The target is a globin from Photobacterium.

Target sequence: MDTQEVFNNSYQRCLRDPQFFYTFYDIFWQKDDKFRQMFANTDMSKQIKMLKLSIVMLMLSTTSKESRELFNNYAERHGPGGLNVAPLDFDIWLDSLLETVAQTDPLYNDNIDTAWRHCFANGLAMMKAACDAKTAHRPLYEI

Starting binder sequence: MKTKLQLAAELLALAEKIFKNMGLDDEDEKDEVVDFIFDFVDEPDGDEDSREAFRKALDKLKFLAEDHEDMREYLEEFEEEFEQ

This is the structural model for those sequences.
């Protein structure tokens, strides 16, 4: 079974749990209080929609040149300007997501963990690169 | 064979392209399309509600792209691939 199918099937199992996205934010916000503050003025419904969008859009980076261009536009909206994040924050985001998968997917194992990380690798590298370019000019947070 | 998430990502990419080319500023119309795409993803694979959500997203996009023949043709090819 290819990596995209392993990932898709795992995500479908996770979506059967209505708490999946709430569990993610609980884990993610506990990593650093700045993550809670990023979403302080956004209701939970919109936060979950943003997470769903991020998961779908990160898949675009693996398909074609045209899809990568559209993903670049997404990264600009949701990278430094949208999420106010540093490159390490994307690693914490992915780790929090995989921690959530581990608690949610009854079939979770190292192969599933690897499939999720593989599917997001290029998209996260692109978002980190966009973040580094803006950080060289000024901090993502107004300090 | 494309996974459900790959299909959703491609349809979202087409939606963003259509929104941009039309200069669509109506956030409610954009949200409606995006919500149908998420309904497609959120429902179990092979479920009729999942397929119906995908069709609703496609139909809305075809309406929005009514005067843009290149985008309509691409949406129609995408629909044919999905329906098989």
């Amino acid at each position: 079974m290819d990596t995209q199918e392993v990932f898709n099937n795992s995500y479908q199992r996770c979506l059967r749990d209505p708490q999946f996205f709430y569990t993610f934010y609980d884990i993610f916000w506990q990593k650093d209080d700045k993550f809670r503050q990023m979403f302080a003025n956004t209701d939970m419904s919109k936060q979950i929609k943003m997470l769903k969008l991020s998961i779908v859009m990160l898949m675009l980076s693996t398909t074609s040149k045209e899809s990568r261009e559209l993903f670049n536009n997404y990264a600009e909206r949701h990278g430094p300007g949208g999420l106010n994040v540093a490159p390490l924050d994307f690693d914490i985001w992915l780790d929090s997501l995989l921690e959530t998968v581990a608690q949610t997917d009854p079939l979770y194992n190292d192969n599933i963990d690897t499939a999720w990380r593989h599917c997001f690798a290029n998209g996260l590298a692109m978002m980190k690169a966009a973040c580094d370019a803006k950080t060289a000019h000024r901090p993502l947070y107004e300090i | 064979m494309k996974t459900k998430l790959q299909l959703a990502a491609e349809l979202l990419a087409l939606a963003e392209k259509i929104f941009k080319n039309m200069g669509l500023d109506d956030e409610d119309e954009k949200d409606e399309v995006v919500d149908f795409i998420f309904d497609f993803v959120d429902e179990p694979d092979g479920d009729e509600d999942s397929r119906e959500a995908f069709r609703k997203a496609l139909d809305k996009l075809k309406f929005l792209a009514e005067d843009h023949e290149d985008m309509r043709e691409y949406l129609e090819e995408f629909e044919e691939e999905f329906e098989q």

All structures and outcomes here were predicted by computation, and none was tested by experiment.

The first mutant combined K4L and A8G in binder helix 1 with D45I in a loop. The predicted consequence was much weaker binding. Binder Asp45 had rested against target Gln12, while Lys4 had grazed target Asn8 and Gln12, and Ala8 target Val56. The mutant could not be placed reliably, so the starting design remained the incumbent.

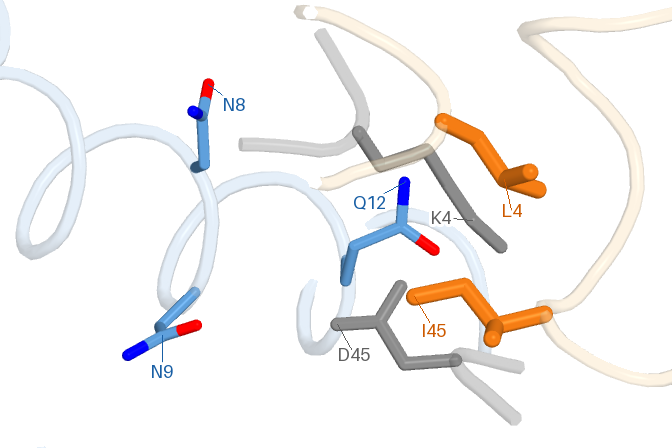
D45I and K4L near target Asn8, Asn9 and Gln12, with old side chains gray, new ones orange and target residues blue. The close-ups each come from a single predicted structure, whose polar contacts are dashed; the text counts only contacts that most of the models share.

Relative to the incumbent, A8S, A9I and E16D in helix 1 weakened the modelled association. Binder Ile9 still met target Leu60, but the pose shifted. Glu16 had formed a salt bridge with target Arg77, whereas Asp16, perhaps too short to reach it, lay against target Glu66 and Leu70.

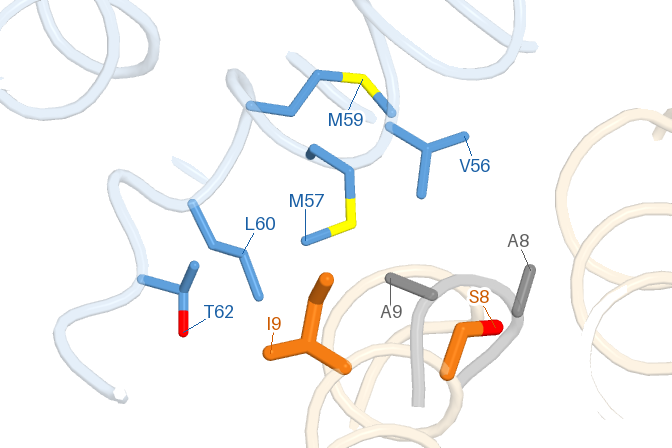
A9I and A8S beside target Val56, Met59 and Leu60.

L12F in helix 1, with the loop edits E43S and D45E, was expected to weaken the complex. Binder Phe12 met the same target residues as leucine, Leu53 and Met57, so its bulk found no new partner. The edited loop lost its packing against target Gln12.

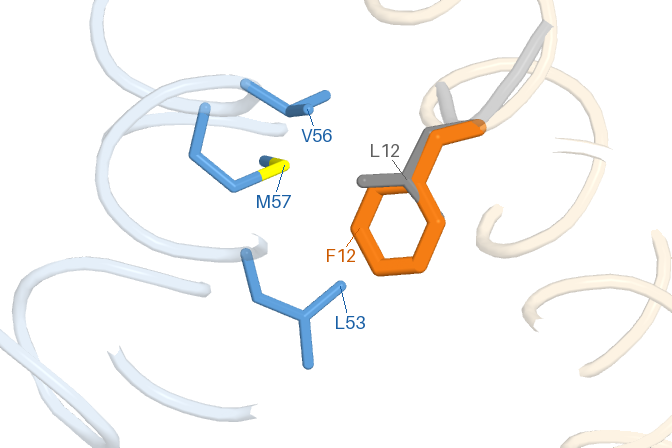
L12F beside target Leu53, Val56 and Met57.

With A8V, P44D and D45Q on the binder, computed affinity fell sharply. Binder Pro44 had skimmed target Gln12 and Arg16. Removing a rigid proline may have loosened the loop, but there was no dependable pose to check this against.

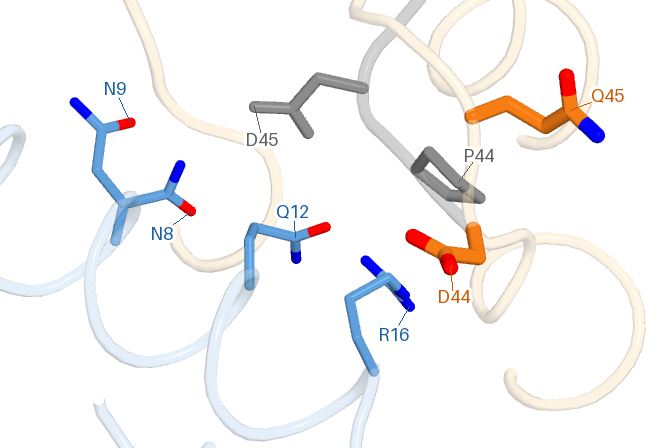
P44D and D45Q laid onto the incumbent's pose, near target Gln12 and Arg16.

The predicted consequence of L5Q, L12Q and P44G was a large loss of binding, with no trustworthy pose. In helix 1, Leu5 had lain against target Phe7 and Tyr11, and Leu12 against target Leu53 and Met57. Polar amides are costly to bury and probably suited these hydrophobic patches poorly.

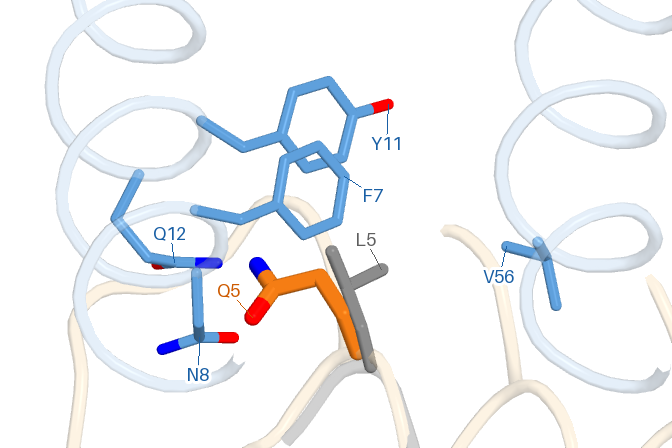
L5Q laid onto the incumbent's pose, near target Phe7, Asn8 and Tyr11.

Compared with the incumbent, A8V and A9L greatly weakened the modelled association and left the pose uncertain. The binder's alanines had faced target Val56 and Leu60, respectively. Larger side chains may have kept helix 1 from seating closely.

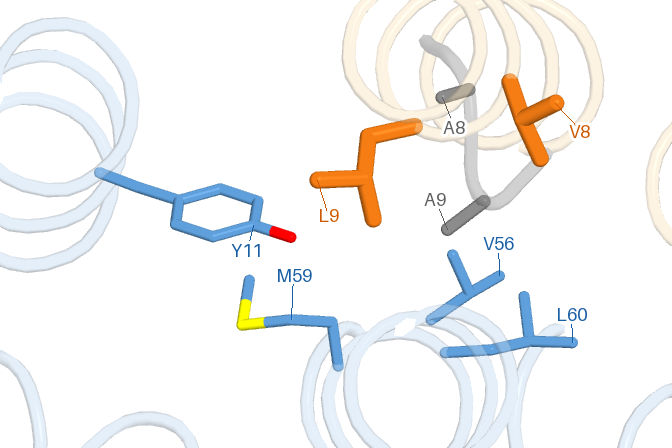
A9L and A8V near target Val56, Met59 and Leu60.

A13G in helix 1 and V34E in helix 2 were expected to strengthen the complex. Binder Val34 had only brushed target Lys49, but Glu34 reached target Leu53 and formed salt bridges with both Lys49 and Arg77. Gly13 gave up most of alanine's contact with target Leu60 and Leu70. An acid between two bases was a plausible source of the gain, although neither edit was tested alone. This mutant became the incumbent.

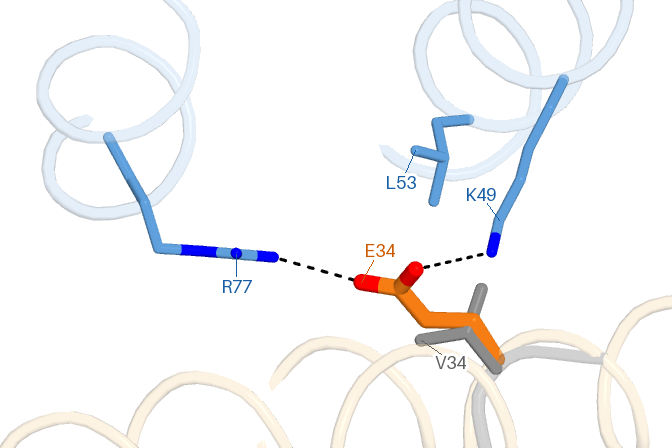
V34E among target Lys49, Leu53 and Arg77.

With K4R, G13D and D42S, computed affinity dropped far below the incumbent's, and no reliable pose emerged. Asp42 in helix 2 had made a salt bridge with target Lys52 and a backbone hydrogen bond with Arg16. Either removing that charge or adding one near target Leu60 and Leu70 could have hurt.

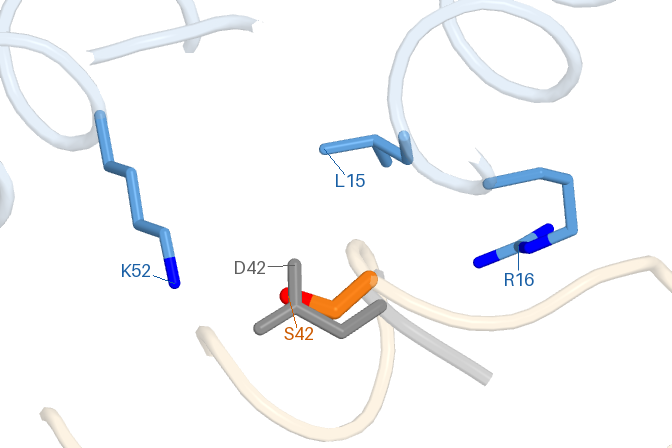
D42S laid onto the incumbent's pose, near target Leu15, Arg16 and Lys52.

For L12F and K20Y in helix 1 with V41L in helix 2, the predicted consequence was weaker binding. Binder Phe12 added a contact with target Tyr74, and Tyr20 exchanged lysine's hydrogen bond to target Asn73 for packing against Arg77. Leu41 lost valine's contact with target Tyr11, and neighbouring Asp42 lost its bond to target Arg16, suggesting a poorer fit for helix 2.

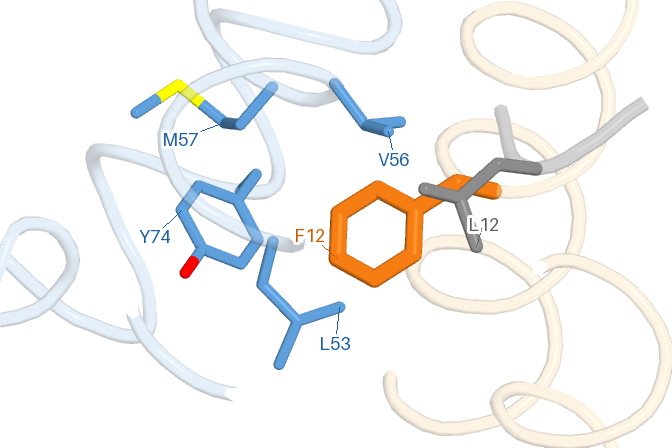
L12F among target Leu53, Val56, Met57 and Tyr74.

Relative to the incumbent, L5I, K20E and F38L greatly strengthened the modelled association. Binder Ile5 kept leucine's contacts with target Phe7, Asn8 and Tyr11 and added Val56 and Met59, while binder Gln6 gained hydrogen bonds to target Thr62. In helix 2, Leu38 retained target Lys52 and Leu53 but released Lys49. Glu20 lost the hydrogen bond to target Asn73. Closer seating of helix 1 may explain the gain, though no edit was isolated. All three were carried forward.

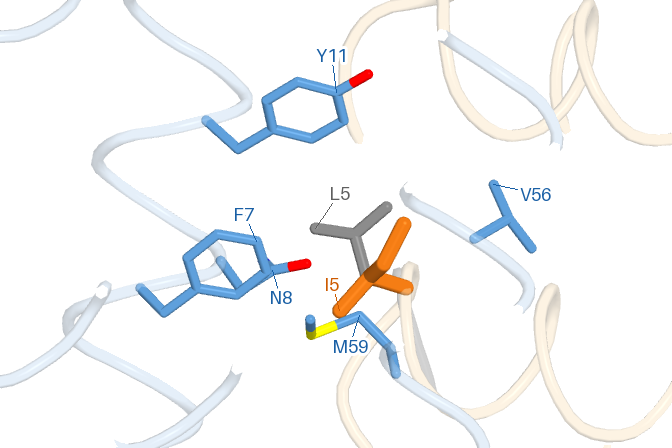
L5I among target Phe7, Asn8, Tyr11, Val56 and Met59.

K4Q and E16V were expected to leave the complex about as stable as before, and were not kept. Binder Val16 still touched target Tyr74 but lacked the salt bridge to Arg77. New hydrogen bonds may have compensated, from Gln4 to target Gln12 and from Glu10 to target Thr63 and Ser67.

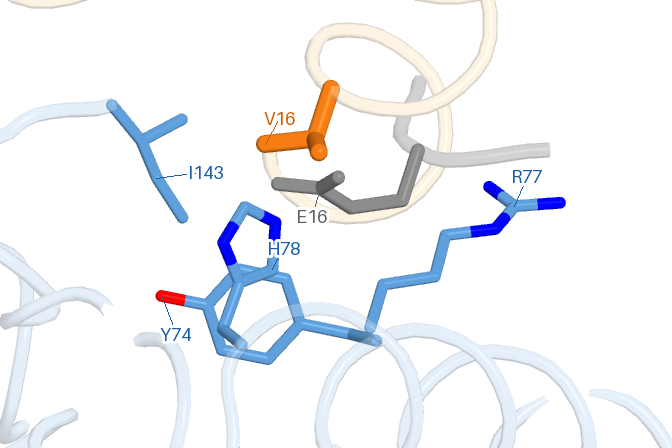
E16V near target Tyr74, Arg77 and His78.

With K4Q and K17L in helix 1, computed affinity roughly matched that of the incumbent, which stayed. Binder Gln4 again bonded to target Gln12, and Leu17 lay against target Leu70 as lysine had. The hydrocarbon stem of lysine was apparently sufficient there.

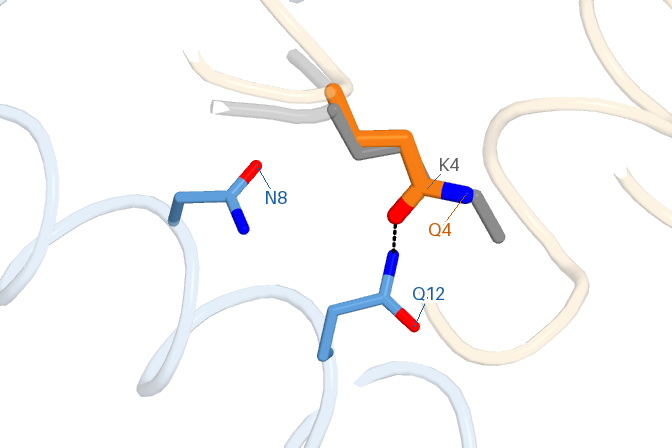
K4Q beside target Asn8 and Gln12.

The predicted consequence of L7F in helix 1 and Y74K in helix 4 was essentially preserved binding, and neither was adopted. Binder position 7 had no lasting target contact with either side chain. Position 74 traded packing and a hydrogen bond with target Lys65 for a salt bridge with Glu66, seemingly an even exchange.

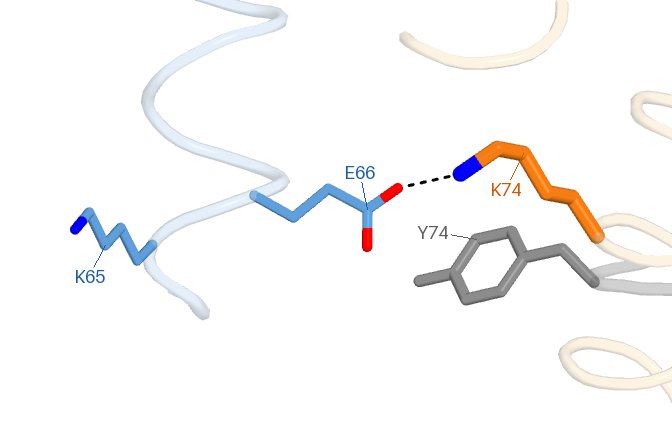
Binder Y74K near target Lys65 and Glu66.

Against the incumbent, I5F, L38E and D42M greatly weakened the modelled association. Binder Phe5 reached target Gln12 and Leu15 but lost Val56, and Gln6 lost its bonds to target Thr62, as if the ring had displaced helix 1. Glu38 left target Leu53 and took over Asp42's salt bridge to target Lys52, while Met42 lay against target Leu15, Phe21 and Lys52. New contacts did not guarantee a better fit.

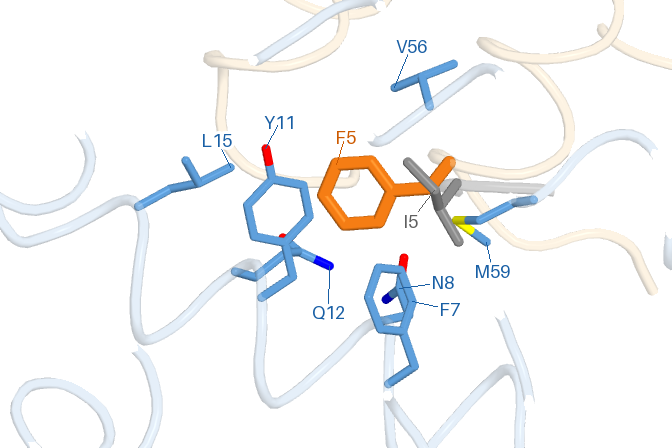
I5F near target Phe7, Tyr11, Leu15, Val56 and Met59.

K4Q, with M71L and E73K in helix 4, was expected to leave the complex's stability much the same, and the incumbent stood. Neither helix 4 position engaged the target steadily, before or after. Binder Gln4 once more bonded to target Gln12 without evident benefit.

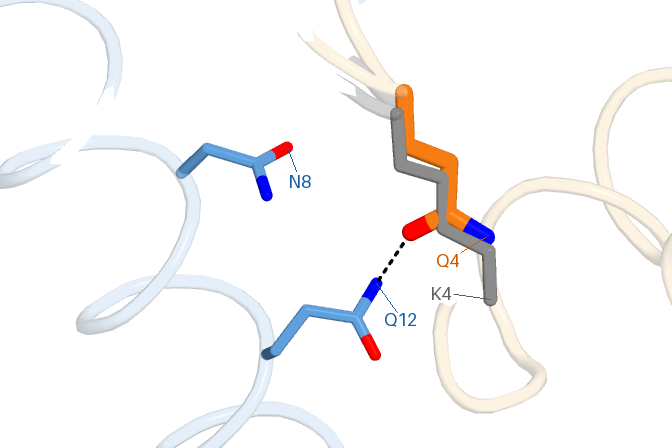
K4Q with target Asn8 and Gln12.

With F19I in helix 1 and E34D in helix 2, computed affinity decreased. Binder Ile19 lost phenylalanine's packing against target Arg77. Asp34 still touched target Leu53 but bridged neither Lys49 nor Arg77, suggesting that reach mattered as well as charge.

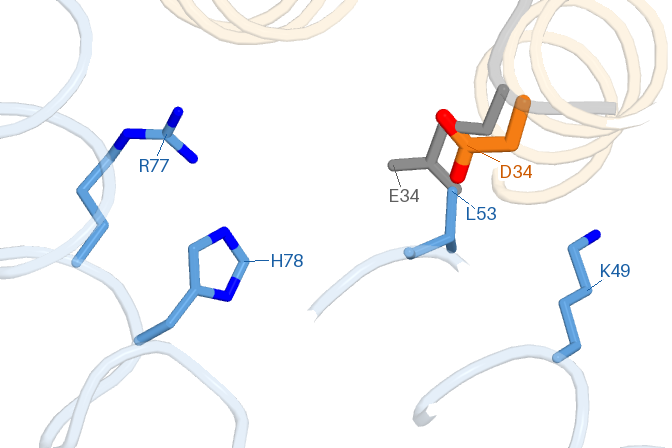
E34D near target Lys49, Leu53 and Arg77.

The predicted consequence of L38K and V41R was far weaker binding, without a dependable pose. Binder Leu38 had covered target Lys52 and Leu53, and Val41 had met target Tyr11. The edits probably spoiled that packing and brought repulsive positive charge toward the target's lysines.

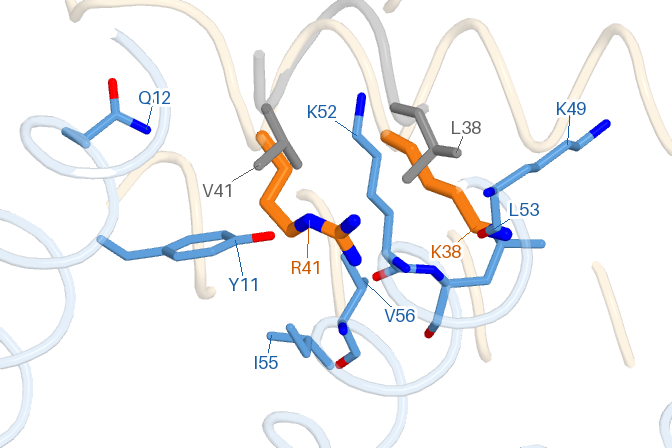
L38K and V41R laid onto the incumbent's pose, near target Tyr11, Lys49, Lys52 and Leu53.

Relative to the incumbent, E34A and the loop edit E43D weakened the modelled association. Binder Ala34 kept target Leu53 but lost both salt bridges, and Asp43 lost glutamate's faint contacts. Hydrogen bonds from binder Gln6 and Asp42 also disappeared. A new salt bridge from Asp45 to target Arg16 apparently did not make up the difference.

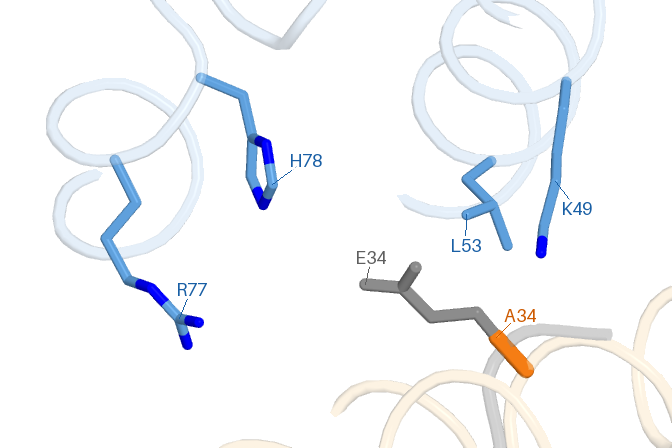
E34A near target Lys49, Leu53 and Arg77.

The best design overall carried L5I, A13G, K20E, V34E and F38L, and was predicted to bind far better than the start.

Final binder sequence: MKTKIQLAAELLGLAEKIFENMGLDDEDEKDEVEDFILDFVDEPDGDEDSREAFRKALDKLKFLAEDHEDMREYLEEFEEEFEQ

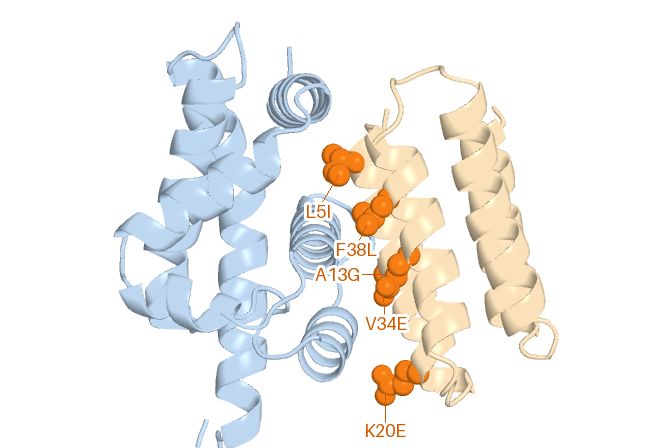
The final complex, with the target pale blue, the binder pale orange and side chains that differ from the start as orange spheres.

The predictions favored a closely fitted hydrophobic face on helices 1 and 2, edged with acids. On helix 1, this meant Ile5 against target Phe7, Tyr11, Val56 and Met59, Leu12 against target Leu53, Val56 and Met57, and small residues at positions 8, 9 and 13, with Gln6 bonding to target Thr62. On helix 2, it meant Leu38 against target Leu53 and Val41 against target Tyr11. A long acid at position 34 spanned target Lys49 and Arg77, supported by binder Asp31 and Asp35 at target Lys49 and by Asp42 at target Lys52.

Binder positions 7, 17, 71, 73 and 74 tolerated the edits tried, and glutamine at 4 and valine at 16 were also accepted. The predictions disfavored mutants with aromatic or polar residues at 5 or 12, added bulk at 8 or 9, charge at 13, 38 or 41, aspartate or alanine at 34, or a replacement for Asp42, Pro44 or Asp45. Because edits always came in groups, each of these preferences remains an inference.